Mutating a minibinder against SUMO

The target is the small ubiquitin-related modifier, SUMO: MSEENKEVKPESEHINLKVMGQDNTEVHFKIKKSTQLKKLKQAYCDRQGVPLTSVRFLFDGQRINDDQTPKQLEMEDDDVIEVYQEQTGGS

The starting minibinder is: SEEEAVEEFLAALVEADPDDVQDLLLNYFEDYQDDDEEDDAYWDAYIRARRIVSRIRDREERRRRLEEFLRDYLRRFRELRRRRLLRERRQ

Predicted complex (target, then binder):
Amino acid sequence: MSEENKEVKPESEHINLKVMGQDNTEVHFKIKKSTQLKKLKQAYCDRQGVPLTSVRFLFDGQRINDDQTPKQLEMEDDDVIEVYQEQTGGS
Amino acid sequence: SEEEAVEEFLAALVEADPDDVQDLLLNYFEDYQDDDEEDDAYWDAYIRARRIVSRIRDREERRRRLEEFLRDYLRRFRELRRRRLLRERRQ
Repeated sequence: MSEENKEVKPESEHINLKVMGQDNTEVHFKIKKSTQLKKLKQAYCDRQGVPLTSVRFLFDGQRINDDQTPKQLEMEDDDVIEVYQEQTGGS
Repeated sequence: SEEEAVEEFLAALVEADPDDVQDLLLNYFEDYQDDDEEDDAYWDAYIRARRIVSRIRDREERRRRLEEFLRDYLRRFRELRRRRLLRERRQ
């Protein structure tokens, strides 16, 4: 039994990630699976006009670190990243 | 021709909705994202271009700024790509 596999996407292809803010704003980014997610974080924060340190990004309930990539986190096309306000208890 | 492609891309960016900027840049710079430096430059280019499109309402000023942007980033990408190809040839 030799099922021919469906076409395998090259690893350099981009996937779409949906970044969801707490206000239900949805921002889409296309990113290579090998790209560090800090790029997506920086682009989102620049768009929203907020400091990178003021928010945290979660995938599957886990905080995304800057050095992680979609490949490492096994993200797939149309996966969702949630954005939360970082606690700013500066007292 | 390359010159025609640049002019078509510039015209599309000038008229773009800020939310469409990434798709335009991704398609145009598809061949310049093969290593970390090229990918980093792509993300920098995207952030810069989106700022221009979203902040500058006057179409003539927007076009001028985008033309400067394209001139700078095309030179940068061509240099990065040339360096990468030379590295690969030595292997």

All structures and binding changes here are a computational model's predictions, not experimental observations.

The binder's loop residue Gln33 hydrogen-bonds to target His14 and, through its backbone, to target Lys32. Before Gln33Leu goes on the order sheet, is it expected to hurt binding? No, it is predicted to help, and this mutant becomes the incumbent, the best design so far. Leu33 keeps the backbone bond and gives up the one to His14. That side-chain bond seems dispensable, though the contacts do not explain the gain.

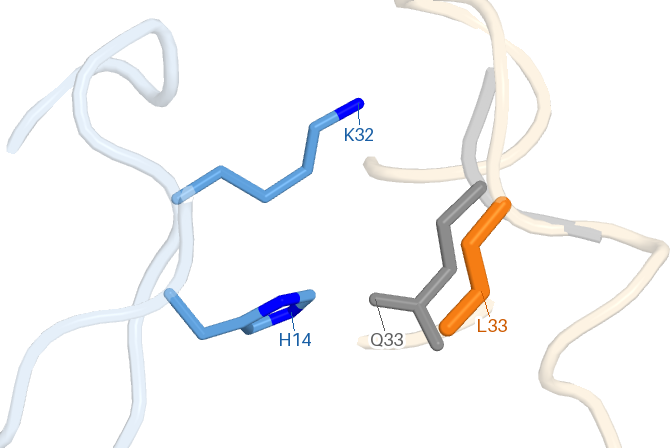
Gln33Leu beside target His14 and Lys32, with the old side chain gray, the new one orange and target residues blue. In every panel, a dashed line is a polar contact in that particular model; only those that persist from model to model count as bonds in the text.

Binder Asp34, in the loop, makes a backbone hydrogen bond to target Lys32, while binder Asp39, in helix 3, touches and hydrogen-bonds to target Thr35. Do Asp34Arg and Asp39Tyr make a better binder? No, a far worse one is predicted. Arg34 has no steady contact, and binder Trp43 leaves Thr35. Tyr39 hydrogen-bonds to target His14 and the Lys32 backbone and rests against Lys32 and Thr35. The loop change may outweigh these additions, but the pair cannot settle the blame.

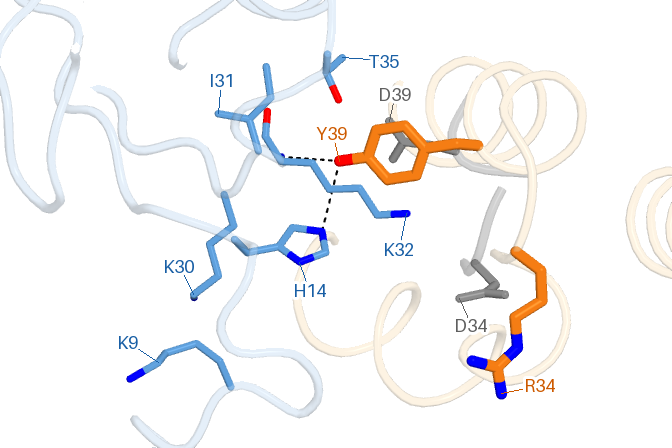
Asp39Tyr and Asp34Arg with target His14, Lys32 and Thr35.

In the binder's helix 3, Asp39 meets target Thr35 and Arg51 forms a salt bridge with target Asp46. What's the verdict on Asp39His with Arg51Asn? Unfavourable, with much weaker predicted binding. The mutant cannot be placed reliably on the target, so its contacts are unknown. Disturbing two polar links at once may be too costly.

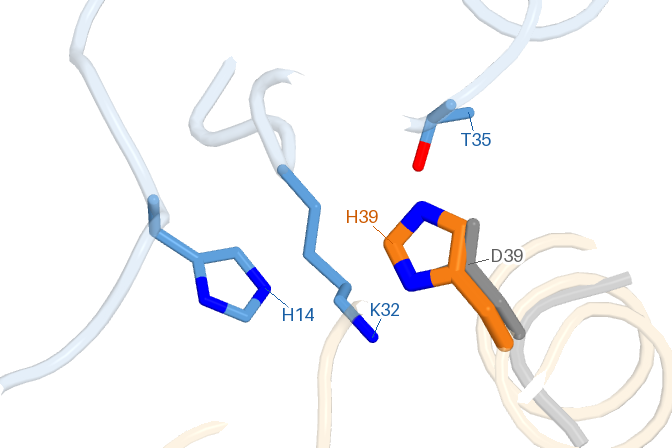
Asp39His, overlaid on the incumbent's pose, near target His14, Lys32 and Thr35.

Next to binder Asp39 and its bond to target Thr35, binder Asp40 makes a salt bridge with target Lys39. With Asp39Tyr and Asp40Trp, is binding tightened or loosened? Greatly loosened, by the look of the prediction. No trustworthy arrangement of the complex emerges. Tryptophan cannot replace the charge that pairs with the lysine, and two adjacent large rings may be hard to fit.

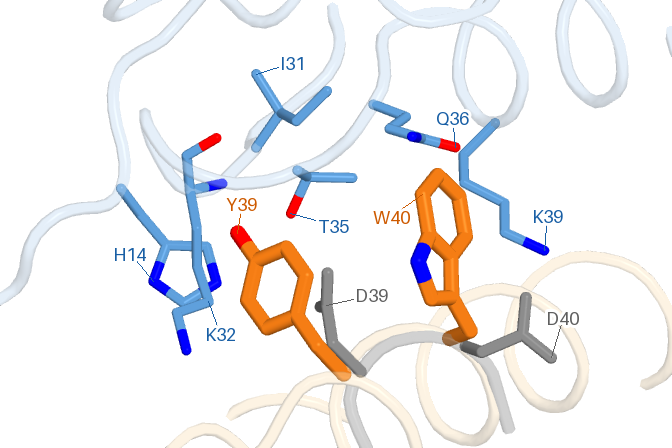
Asp39Tyr and Asp40Trp, overlaid on the incumbent's pose, with target His14, Thr35 and Lys39.

Binder Arg50, in helix 3, lies against the like-charged target Arg47, and binder Asp39 still meets target Thr35. Do Asp39Tyr and Arg50Val reduce binding? No, they increase predicted binding, and both join the incumbent. Tyr39 lies against target His14, Lys32 and Thr35, hydrogen-bonding to His14 and the Lys32 backbone. Val50 touches Arg47 without bringing a positive charge. Elsewhere, binder Pro18 reaches target Arg47, binder Tyr46 reaches target Ala43 and binder Asp44 pairs with target Lys39, while binder Leu26 and Trp43 lose some packing. Tyrosine's reach and relief of repulsion could both contribute.

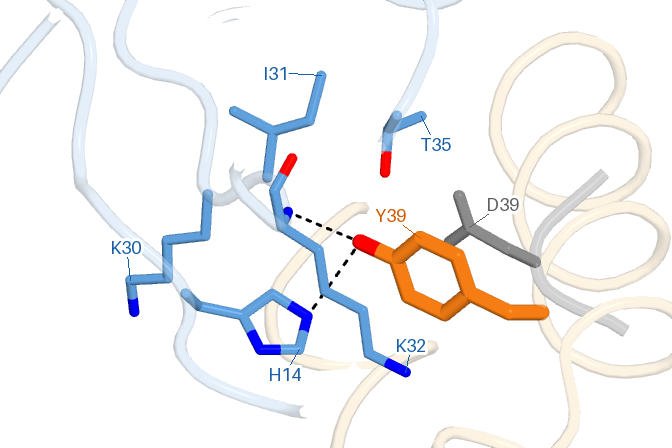
Asp39Tyr among target His14, Lys32 and Thr35.

The binder's loop residue Asp34 now only grazes target Lys32. Frankly, is Asp34Arg bad news? Yes, modelled binding suffers badly. Arg34 finds no lasting partner, binder Leu33 loses its backbone bond to Lys32, and binder Ile47 parts from target Lys39. A positive charge near Lys32 may unsettle the loop, which could also account for the earlier loss involving this mutation.

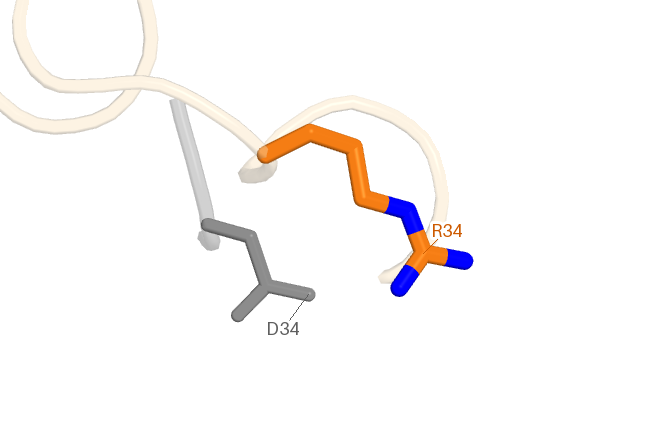
Asp34Arg, with the old binder overlaid on the new pose and no target residue near enough to draw.

Binder Glu30, in the loop, has no steady target contact, while binder Arg55, in helix 3, forms a salt bridge with target Asp46. Before ordering Glu30Arg with Arg55Gln, should we expect them to hurt binding? No, the prediction is that they help, and both are carried forward. Arg30 also lacks a steady partner, and Gln55 hydrogen-bonds to the backbone of target Arg47. Target Asp46 gains packing from binder Ile47 but loses its salt bridge with binder Arg51. A neutral hydrogen-bond donor may suit this spot, although the pair leaves the credit undivided.

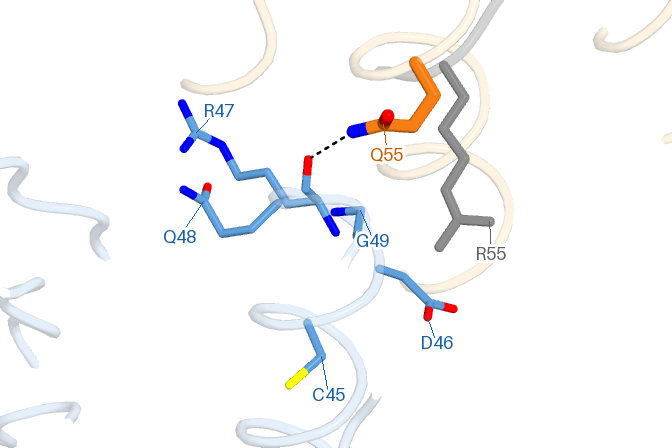
Arg55Gln near target Asp46, Arg47 and Gln48.

In the binder's helix 3, Trp43 nestles against target Ile31, Lys39 and Leu40, and Ser54 touches target Arg47. Do Trp43Gln and Ser54Glu make a better binder? No, a much worse one is predicted. No dependable pose is found. Glutamine probably cannot cover the nonpolar patch under the tryptophan ring, though the glutamate may share the blame.

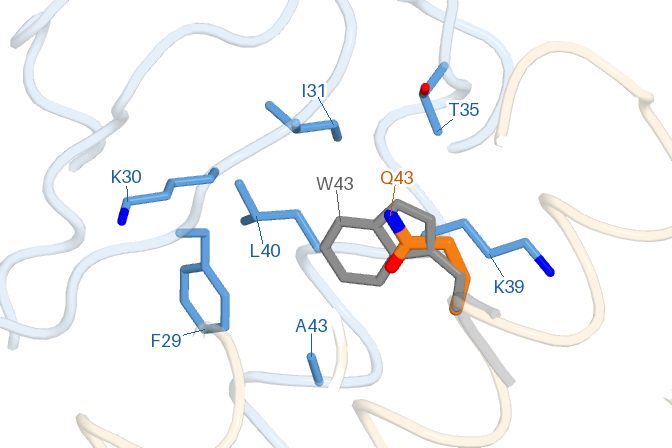
Trp43Gln, overlaid on the incumbent's pose, with target Ile31, Lys39 and Leu40.

Binder Tyr46, in helix 3, rests on target Phe29 and Ala43. What's the verdict on Tyr46Phe? Neutral: computed binding is about the same, and the incumbent stays. Phe46 keeps both contacts, suggesting that the ring does the packing and the hydroxyl adds little.

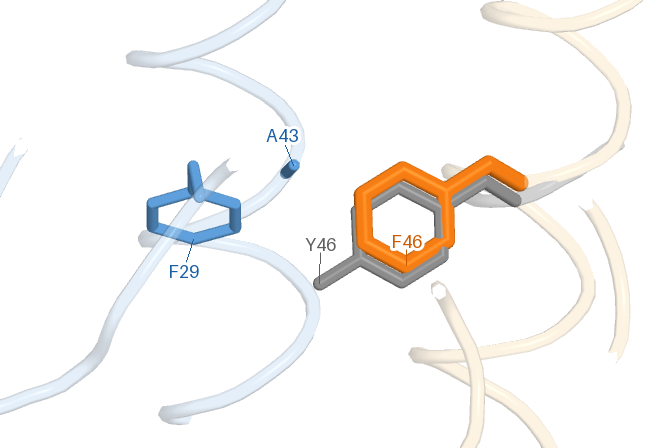
Tyr46Phe beside target Phe29 and Ala43.

Binder Pro18, in helix 2, touches target Arg47, and binder Asp40 pairs with target Lys39. With Pro18Gln and Asp40Tyr, is binding tightened or loosened? Loosened a great deal, according to the prediction. Gln18 touches and hydrogen-bonds to Arg47, while Tyr40 lies against target Thr35 and Lys39 without a salt bridge. Other contacts shift, with binder Ile47 leaving Lys39 and binder Ser54 leaving Arg47. The lost charge may be responsible, as may the removal of a rigid proline.

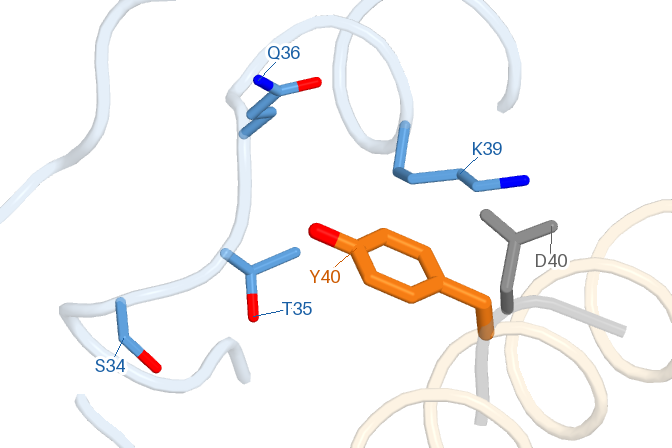
Asp40Tyr near target Thr35, Gln36 and Lys39.

Binder Tyr39 spans target His14, Lys32 and Thr35, and binder Arg51 leans on target Asp46. Do Tyr39Phe and Arg51Ala reduce binding? Yes, they sharply reduce predicted binding. The mutant's placement is too uncertain to show contacts. Phenylalanine lacks tyrosine's hydrogen-bonding hydroxyl and alanine offers little reach, so either change could matter.

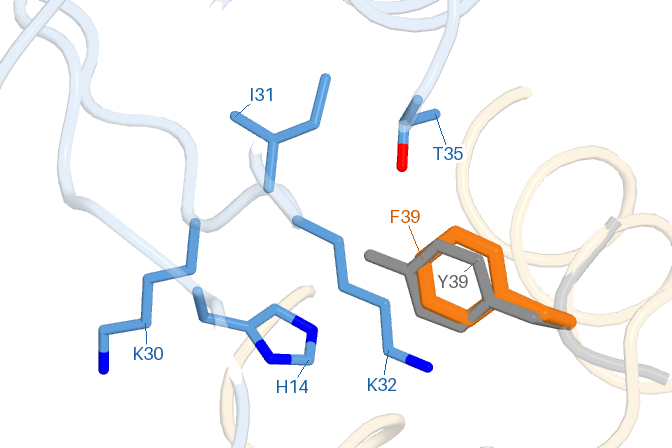
Tyr39Phe, overlaid on the incumbent's pose, with target His14, Lys32 and Thr35.

Binder Tyr39 hydrogen-bonds to target His14 and the Lys32 backbone, and binder Gln55 to the backbone of target Arg47. Are the reversions Tyr39Asp and Gln55Arg bad news? Yes, computed binding suffers heavily. Asp39 bonds only to target Thr35. Arg55 makes a salt bridge with target Asp46 and bonds to its backbone, and binder Arg51 regains its own bridge there, while binder Ile47 and Ser54 lose packing. The added salt bridges apparently cannot make up for what is lost.

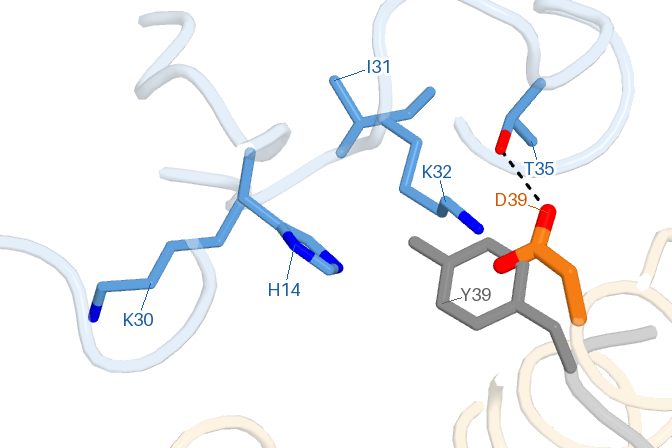
Tyr39Asp near target His14, Lys32 and Thr35.

Binder Asp40 pairs with target Lys39, and binder Tyr46 covers target Phe29 and Ala43. Before Asp40Val and Tyr46Leu go on the order sheet, do they look harmful? Yes, predicted binding suffers severely. There is no reliable pose to inspect. The pair removes both a complementary charge and an aromatic ring, and either loss is a plausible cause.

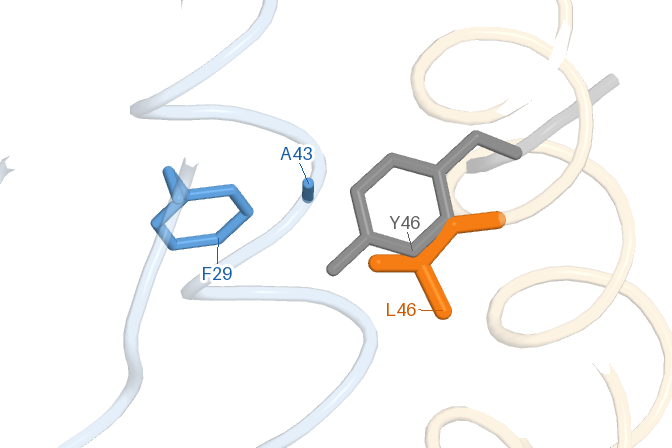
Tyr46Leu beside target Phe29 and Ala43.

Binder Tyr39 again starts out against target His14, Lys32 and Thr35. Does Tyr39Asp alone make a better binder? No, a worse one is predicted. Asp39 has only a hydrogen bond to Thr35. Binder Trp43 regains target Phe29 and Thr35, and binder Gln55 shifts to the backbone of target Asp46. This isolates a benefit from tyrosine, probably its reach to His14 and Lys32. The drop is smaller than with the double reversion, suggesting that glutamine also beats arginine at binder position 55, at least alongside Asp39.

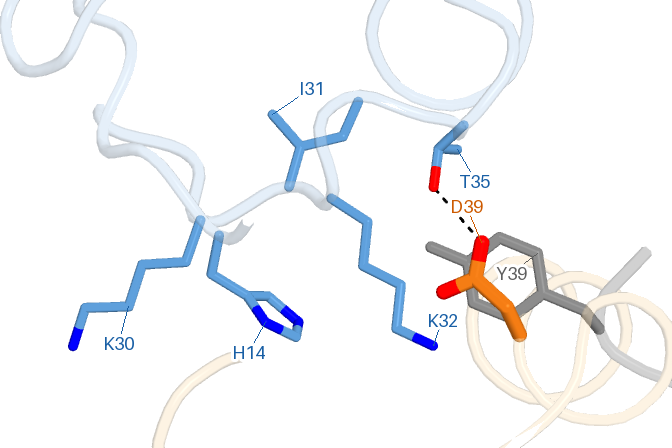
Tyr39Asp with target His14, Ile31, Lys32 and Thr35.

Binder Arg51 touches target Asp46 but has no salt bridge in the incumbent. What's the verdict on Arg51Asn? Neutral, with predicted binding essentially unchanged, so arginine stays. Asn51 keeps the contact and hydrogen-bonds to the Asp46 backbone. A positive charge therefore seems unnecessary here.

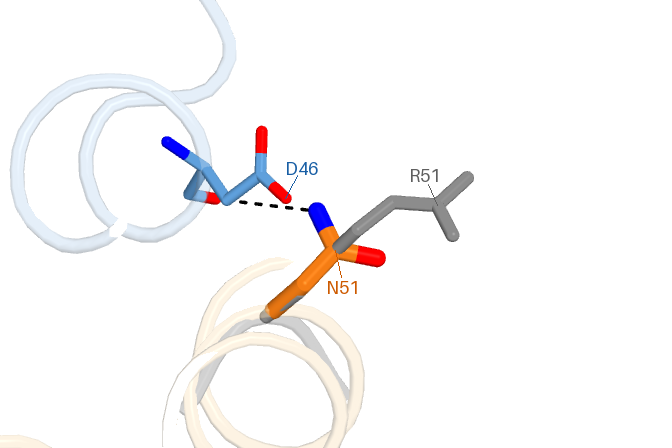
Arg51Asn beside target Asp46.

With Arg51Ile replacing that same binder arginine against target Asp46, is binding tightened or loosened? Much loosened, going by the prediction. Ile51 still touches Asp46, but binder Asp44 and Ile47 lose target Lys39, and binder Tyr46 loses target Ala43. A branched, nonpolar side chain may sit poorly against the aspartate and shift helix 3, where polar arginine and asparagine both fit.

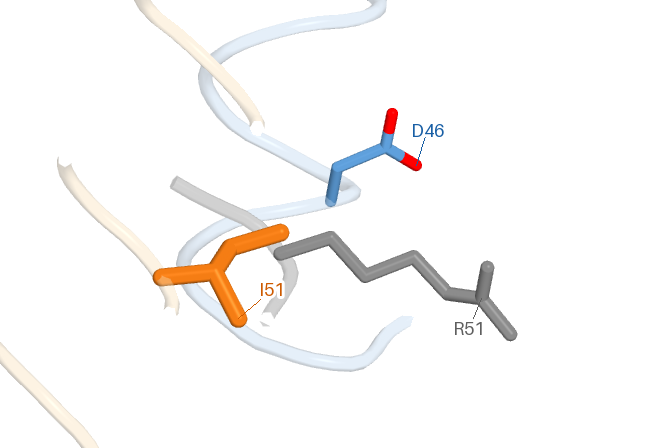
Arg51Ile beside target Asp46.

The best design carries Glu30Arg, Gln33Leu, Asp39Tyr, Arg50Val and Arg55Gln, and is predicted to bind far better than the start, with a confidently modelled interface: SEEEAVEEFLAALVEADPDDVQDLLLNYFRDYLDDDEEYDAYWDAYIRAVRIVSQIRDREERRRRLEEFLRDYLRRFRELRRRRLLRERRQ

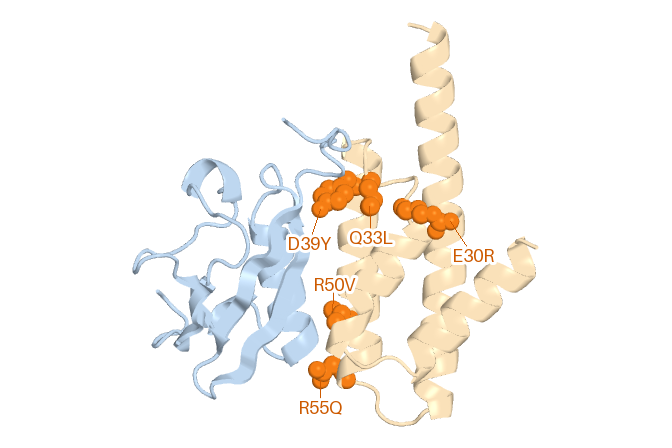
The final complex, with the target pale blue, the binder pale orange and side chains that differ from the start as orange spheres.

The predictions favour a binder whose helix 3 carries most of the interface. The clearest preference is for tyrosine at binder position 39, reaching target His14, Lys32 and Thr35. Binder Trp43 supplies a large ring against target Ile31, Lys39 and Leu40, binder Ile47 adds nonpolar packing along the target helix, and either tyrosine or phenylalanine serves at binder position 46. Binder Asp40 and Asp44 match target Lys39, while in helix 2 binder Asp19 and Asp23 match target Arg47 and Lys30. Keeping Trp43 and Asp40 looks prudent, although both are changed only in double mutants.

Near target Asp46 and Arg47, the predictions favour a polar residue at binder position 51 and, less certainly, uncharged ones such as valine at 50 and glutamine at 55. They argue against arginine at binder position 34, isoleucine at 51 and a return to aspartate at 39, and against assuming that more salt bridges make a better design.